Student: One target residue catches my eye: a tyrosine near the end of the chain, with binder side chains crowding it from two helices. The target is a TIGR02301 family protein from unclassified Oceanicaulis, and the binder is an 87-residue minibinder. Here are the sequences.
Target: MRPLILAFGLMLAFAPLGEAQKLVRPPEYQDPYPVESLARVMGEMHYLDFACKGRQSQAWRDAMVELLDHEAPTRGGYRQRLVDRFNEGFRIQERRSPRCGAEEEMVRQTLAIEGEALSEQLRRTYLQ
Starting binder: MTKEEAMEIGVDKIASLLKSGEINAKEFVYKLAELYKDYSDDEEFKGLSVDEIFEILIEKHKPFLEKLIFMMLVDAFGEEEAKKLMQ

The two are predicted to dock like this:
């Protein structure tokens, strides 16, 4: 009885490997609130540009202004919420990443992949 | 109430519909076109239907999103790979 239980446990342990890869790689990314998540990612990217490129860059701030003009063109609660998400993203990375090194460059790449997926989700929705 | 105030209230209202999941992002832009039809004095929209305003808004979103995707791809993979991915 005990040796058979151990053997069954090993067989169950092997089952997830192939299925874990299927679960890790979904066919498409879907975020119910992609614009708010995108604003936060852009704020994180803005700080990381400052920290990693050694010169202050306005590229992500300027892109955020364009996002606001398309998604929240008028003053109000929604526009302010998107601004707040951007500033929150900036502060998250400011506290976490006081200097730029290999870890911060990996964080930047991971965020950029997330931001690309969010932007592509919006593009698919608008163009369909 | 001014046209500007009505537009602000309308945008916040349709944004809450988007957040609740009652509408998607494309439907949001269509409702934004309705708000422009009702409340905008912009000469660009004068005499246009809601559908015509909607097409203008969608065509403005398209190049911006392509630019944003490219910026993200550059930071993820570098400029040369980003160019290949955008073709």
What surrounds that tyrosine, and how far can I trust the picture?

Tutor: It is the target's Tyr126. In the starting design, the binder's Ala25 and Val29 on helix 2, and Ile58, His61 and Leu65 on helix 3, all pack against it. Everything here, structures and binding effects alike, is computed; none of these proteins has been made or tested. The starting design is our first baseline, and a swap is carried forward only if it improves on the baseline.

Student: Start beside that tyrosine, then. What does A25F do, putting a large ring on helix 2?

Tutor: It leaves the design about as good a predicted binder as the baseline. Ala25 touches the target's Thr125 and Tyr126; Phe25 keeps both and also reaches Glu71 and Leu122. The extra contacts don't explain why nothing is gained. The starting design stays the baseline.

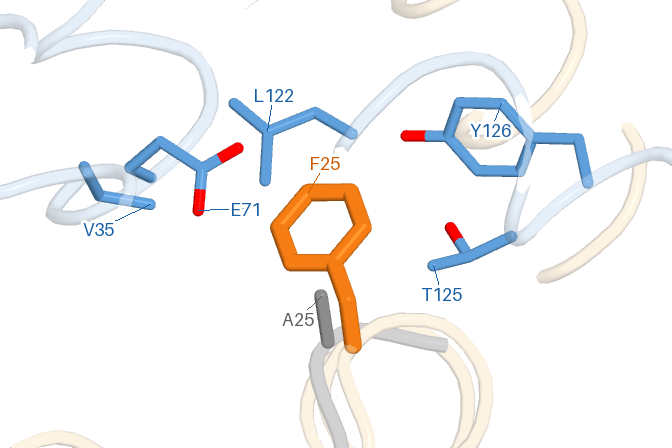
A25F, with the old side chain in gray, the new one in orange and the target's Val35, Glu71, Leu122, Thr125 and Tyr126 in blue. These views use one predicted model apiece and draw its polar contacts as dashes; only those that persist from model to model count as bonds in the text.

Student: Also on helix 2, what about F28Y, which adds a hydroxyl to a ring?

Tutor: This design is a better predicted binder. Phe28 only grazes the target's Glu71 and Tyr78, while the side chain of Tyr28 hydrogen-bonds to the backbone of Glu71. Probably the hydroxyl helps by giving a polar spot a polar partner. Elsewhere, the binder's Asp75 gains a hydrogen bond to Trp60, and Asp12 loses its packing on Gly76. F28Y joins the baseline.

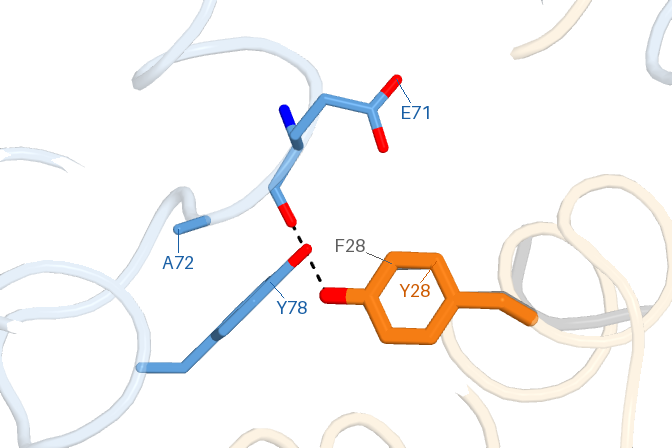
F28Y, shown with the target's Glu71, Ala72 and Tyr78.

Student: On helix 1, K19R keeps the positive charge. Does the shape matter?

Tutor: Not noticeably: the two are predicted to bind about equally well. Lys19 forms a salt bridge with the target's Glu36 but sits near two like charges, Arg81 and Arg85. Arg19 loses that salt bridge, packs on Tyr33 and Arg81, and still has Arg81's like charge close by. The new packing may roughly pay for the lost attraction. The baseline keeps Lys19.

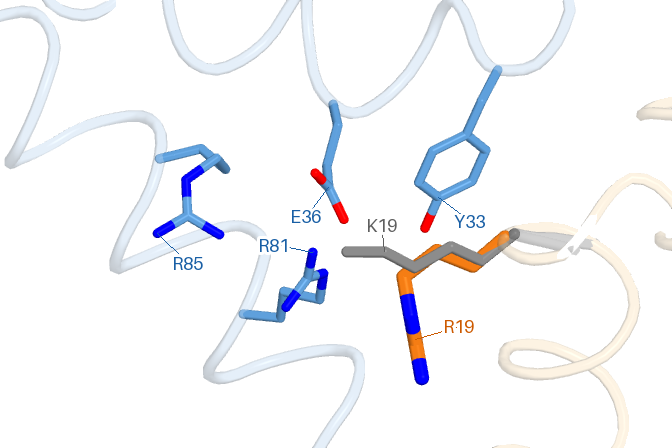
K19R, shown with the target's Tyr33, Glu36, Arg81 and Arg85.

Student: Near the end of helix 3, A76Y is a big jump in size. What happens?

Tutor: The prediction barely moves, so the baseline stands. Ala76 has a backbone hydrogen bond to the target's Gln109. Tyr76 keeps it and packs on Leu23, Gln109 and Ile113. Meanwhile the binder's Leu18 lets go of Tyr33, Ala25 of Thr125 and Leu68 of Trp60. Those losses may offset what the larger ring gains.

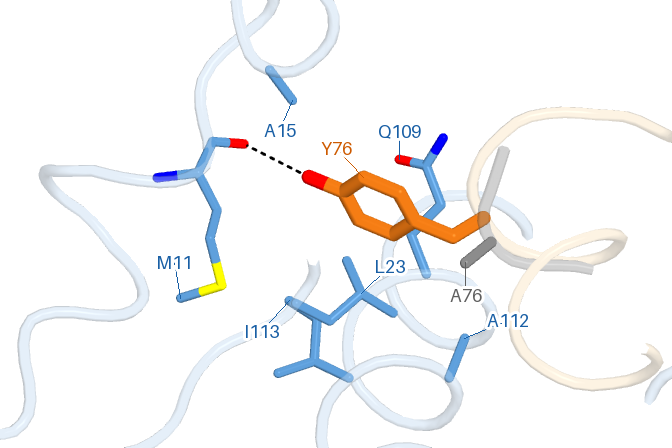
A76Y, shown with the target's Met11, Ala15, Leu23, Gln109, Ala112 and Ile113.

Student: Now a pair on helix 3, F64V/A76K: one side chain shrinks, the other gains a charge.

Tutor: Together they make a design that is neither a better nor a poorer predicted binder. Val64 still packs on the target's Glu66, Leu67 and His70, as Phe64 does. Lys76 gives up the backbone bond to Gln109, packs on Ile113 and forms a salt bridge with Glu116. Leu68, though, loses Leu38 and Trp60. Gains and losses may cancel, but the pair can't tell us what each swap does alone. Neither is kept.

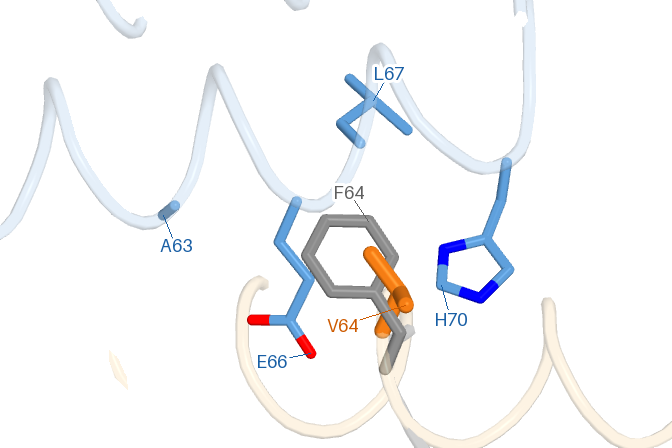
F64V, shown with the target's Ala63, Glu66, Leu67 and His70.

Student: Next is K19L/H61Y: a charge becomes greasy on helix 1, and a histidine becomes tyrosine on helix 3.

Tutor: The pair is a better predicted binder. Leu19 gives up the salt bridge with the target's Glu36, but also the crowding by Arg81 and Arg85, and packs on Tyr78 and Arg81. Tyr61 keeps His61's packing on His70 and Tyr126 and its hydrogen bond to Glu71, and adds Leu67. Asp75 loses its bonds to Lys53 and Trp60, so not every change is a gain. A fair inference is that added nonpolar contact helps, but the credit can't be divided between the two. Both enter the baseline, alongside Tyr28.

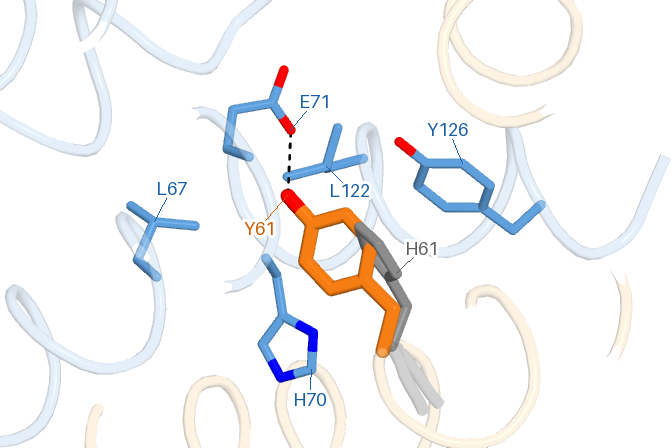
H61Y, shown with the target's Leu67, His70, Glu71, Leu122 and Tyr126.

Student: Back to position 28 with Y28T/K60Q. Threonine has a hydroxyl too, so is that enough?

Tutor: This design is a poorer predicted binder. Tyr28 packs on the target's Glu71 and hydrogen-bonds to its backbone; Thr28 has no steady contact with the target. At position 60, on helix 3, lysine and glutamine alike only brush His70. The smaller threonine is probably too short to do tyrosine's job, though K60Q came along and may contribute. The baseline is unchanged.

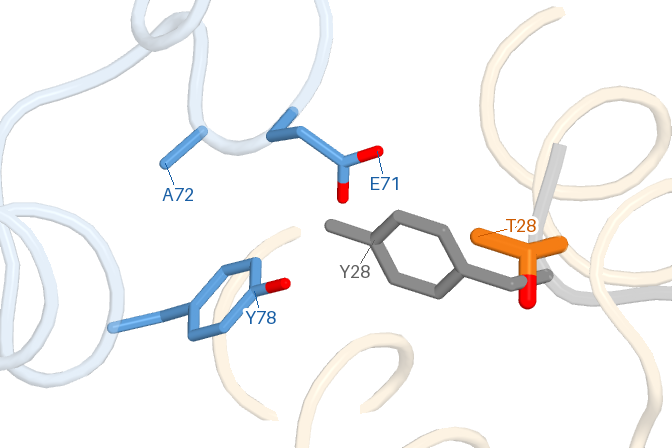
Y28T, shown with the target's Glu71, Ala72 and Tyr78.

Student: What about E8M/K26R, one swap on helix 1 and one on helix 2?

Tutor: It is on a par with the baseline, which stays. Glu8 packs on the target's Thr74 and Arg75, Met8 on Arg75 and Gly76. Lys26 hydrogen-bonds through its side chain to the backbone of Gln128; Arg26 does the same with Tyr126, and packs on both residues. Each new side chain finds a similar role, which may be why little changes.

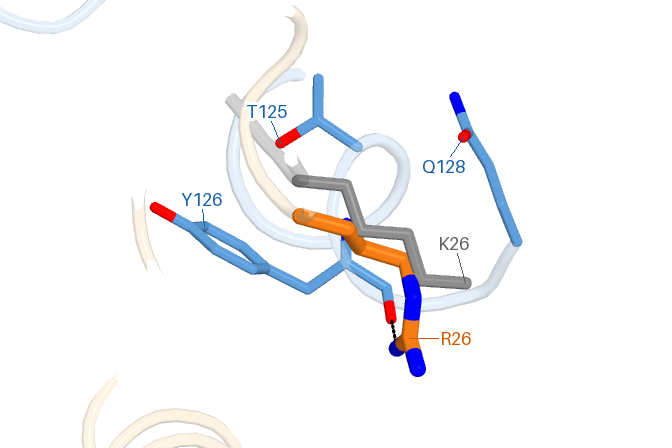
K26R, shown with the target's Thr125, Tyr126 and Gln128.

Student: Asp75, on helix 3, has charged neighbors. What does D75L do?

Tutor: Predicted binding stays level, and Asp75 stays in the baseline. It forms a salt bridge with the target's Arg108 but lies close to Asp49, a like charge. Leu75 drops both effects and packs on Met45, Trp60 and Arg108. Losing an attraction and a repulsion together may come out even.

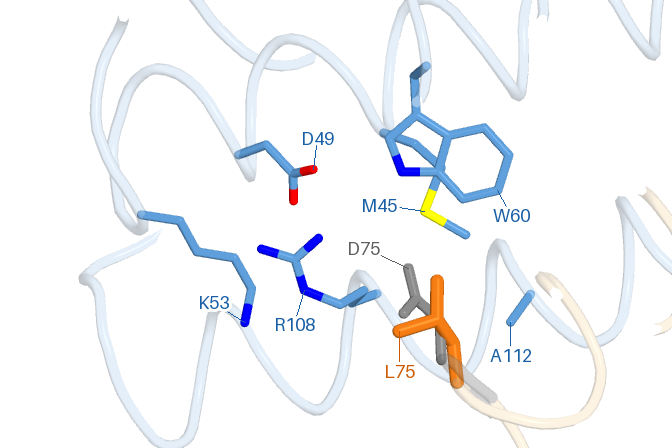
D75L, shown with the target's Met45, Asp49, Lys53, Trp60, Arg108 and Ala112.

Student: Then two small changes, Y36F/A76S: a hydroxyl leaves helix 2 and another arrives on helix 3.

Tutor: No real difference in predicted binding, so neither is adopted. Tyr36 and Phe36 both pack on the target's Pro73, so the ring seems to be the part in use. Ala76 packs on Ala112, while Ser76 only skims Gln109, Ala112 and Ile113.

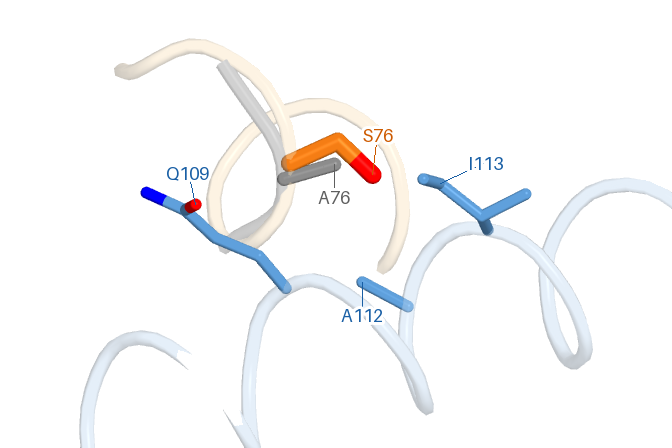
A76S, shown with the target's Gln109, Ala112 and Ile113.

Student: Position 75 again, with D75S: small and polar this time.

Tutor: Once more the design is about as good a predicted binder, and the baseline holds. Ser75 loses the salt bridge with the target's Arg108 and the nearby like charge of Asp49, and makes only light contact around Met45, Trp60, Arg108 and Ala112. As with leucine, the two lost charge effects may balance.

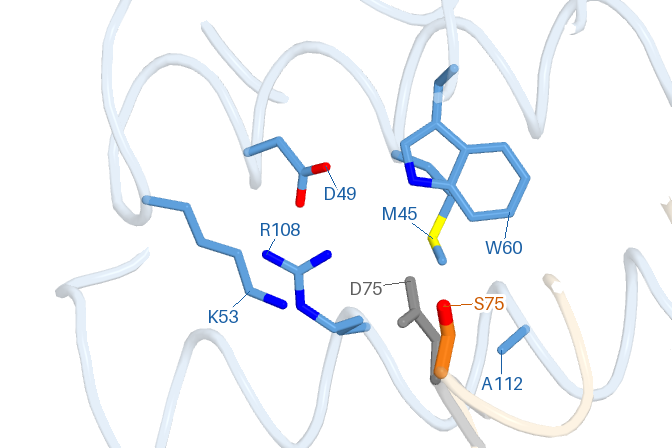
D75S, shown with the target's Met45, Asp49, Lys53, Trp60, Arg108 and Ala112.

Student: And M7F, near the start of helix 1?

Tutor: It matches the baseline without beating it, so Met7 remains. Both side chains pack on the target's Thr74 and nothing else. With one partner either way, the ring probably has little extra to grip.

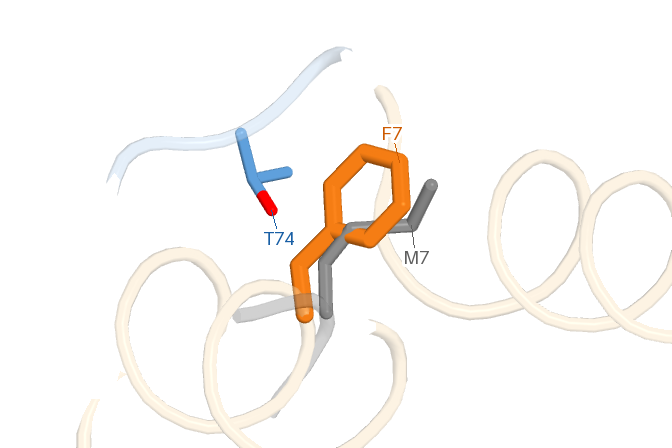
M7F, shown with the target's Thr74.

Student: M72F puts a ring in the middle of the helix 3 contact. Does it pay?

Tutor: Predicted binding is about the same, and Met72 stays. It packs on the target's Trp60, Ala112, Gly115 and Glu116. Phe72 keeps all four and adds Leu38 and Val41, while Asp75 gains bonds to Lys53 and Trp60. On contacts alone you would expect a gain; they don't explain its absence.

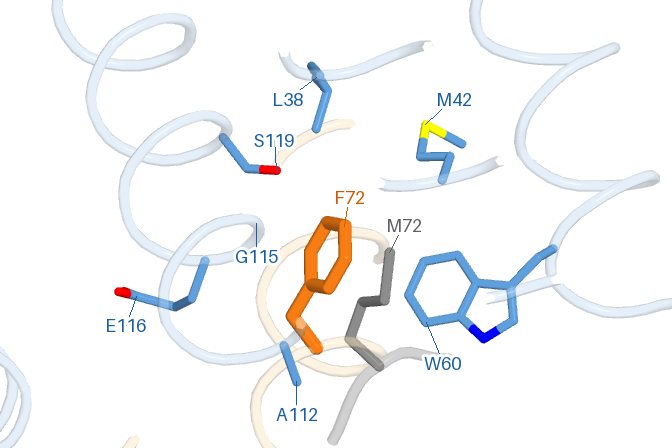
M72F, shown with the target's Leu38, Met42, Trp60, Ala112, Gly115, Glu116 and Ser119.

Student: Now Y28V/I58F, with valine at 28 and a ring on helix 3 at 58.

Tutor: This one is a far poorer predicted binder. Val28 loses the hydrogen bond to the backbone of the target's Glu71 and only grazes Glu71 and Tyr126. Phe58 packs on Tyr126 just as Ile58 does. Around them, Leu19 loses Tyr78, Ala25 loses Tyr126 and Lys26 loses its bond to Gln128. Valine can't replace tyrosine's hydrogen bond, which probably hurts, but the swaps came together and I58F may share the blame. The baseline stays.

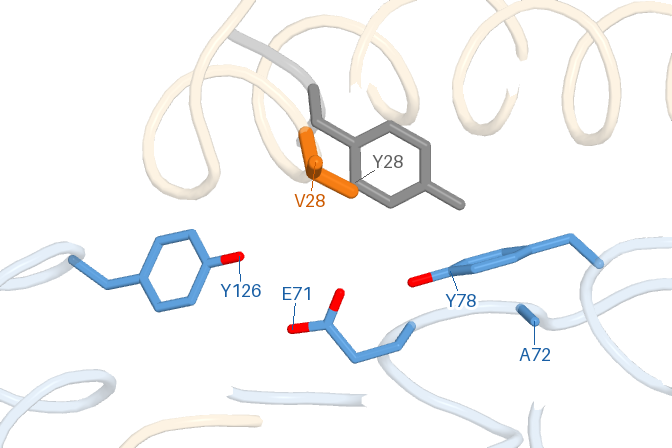
Y28V, shown with the target's Glu71, Ala72, Tyr78 and Tyr126.

Student: What if M72F comes with a neighbor, as L68I/M72F?

Tutor: The result is again level with the baseline, which is kept. Leu68 packs on the target's Leu38, Met42, Trp60 and Ser119; Ile68 holds only Ser119. Phe72 again reaches Leu38 and Val41, so it may cover part of what position 68 gives up.

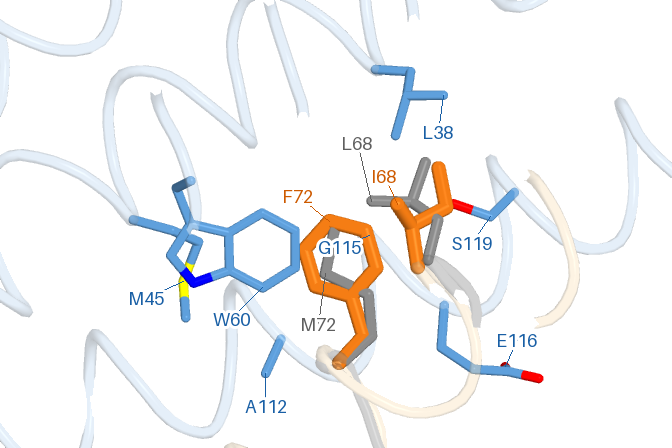
M72F and L68I, shown with the target's Leu38, Met45, Trp60, Ala112, Gly115, Glu116 and Ser119.

Student: And Y28L/F77L, with a larger greasy side chain at 28?

Tutor: It is a poorer predicted binder. Leu28 only skims the target's Tyr33 and Glu71, without the hydrogen bond. At the end of helix 3, Phe77 barely meets Ile113, and Leu77 has no steady contact. Leucine's lack of a polar group probably matters, though F77L can't be ruled out as a contributor.

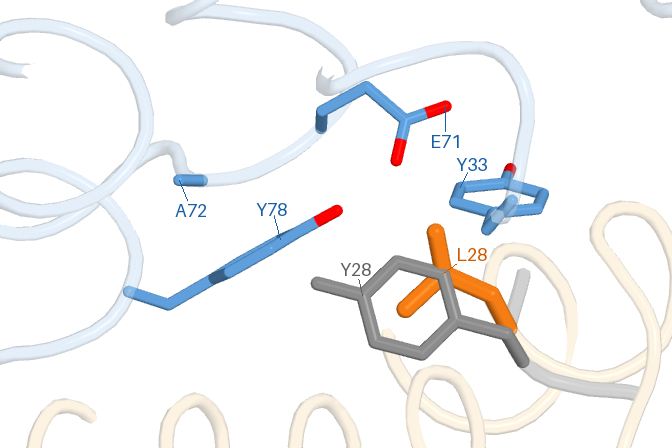
Y28L, shown with the target's Tyr33, Glu71, Ala72 and Tyr78.

Student: So which design ends up on top?

Tutor: The one carrying F28Y, K19L and H61Y, which is a far better predicted binder than the starting design.
Final binder: MTKEEAMEIGVDKIASLLLSGEINAKEYVYKLAELYKDYSDDEEFKGLSVDEIFEILIEKYKPFLEKLIFMMLVDAFGEEEAKKLMQ

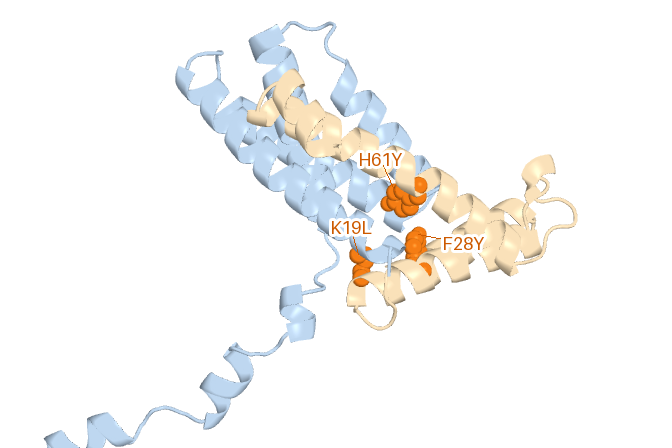
The whole final complex, target in pale blue and binder in pale orange, with the side chains that differ from the start as orange spheres.

Student: What does this target want from a binder, then?

Tutor: The predictions favor a tyrosine at 28, bonded to the backbone of the target's Glu71. F28Y helped on its own, and threonine, valine and leucine all did worse, though each had a companion swap. They also favor Leu19 against Tyr78 and Arg81 together with Tyr61 against Leu67, His70, Glu71 and Tyr126, a pair never separated. Arginine at 19 brought no gain.

Around these, helix 3 carries much of the interface: Leu65 on Tyr126, Leu68 and Met72 around Trp60, and Lys67 paired with Glu66. Greasy side chains suit the first three, and a positive charge the last, but Leu65 and Lys67 were never varied. Position 72 takes methionine or phenylalanine, and 75 takes aspartate, leucine or serine, so its salt bridge looks dispensable. Positions 7, 25 and 76 also tolerate change.

What to avoid is a side chain at 28 that can't keep the Glu71 bond. And don't count contacts as proof: A25F, A76Y and M72F all added some without a predicted gain.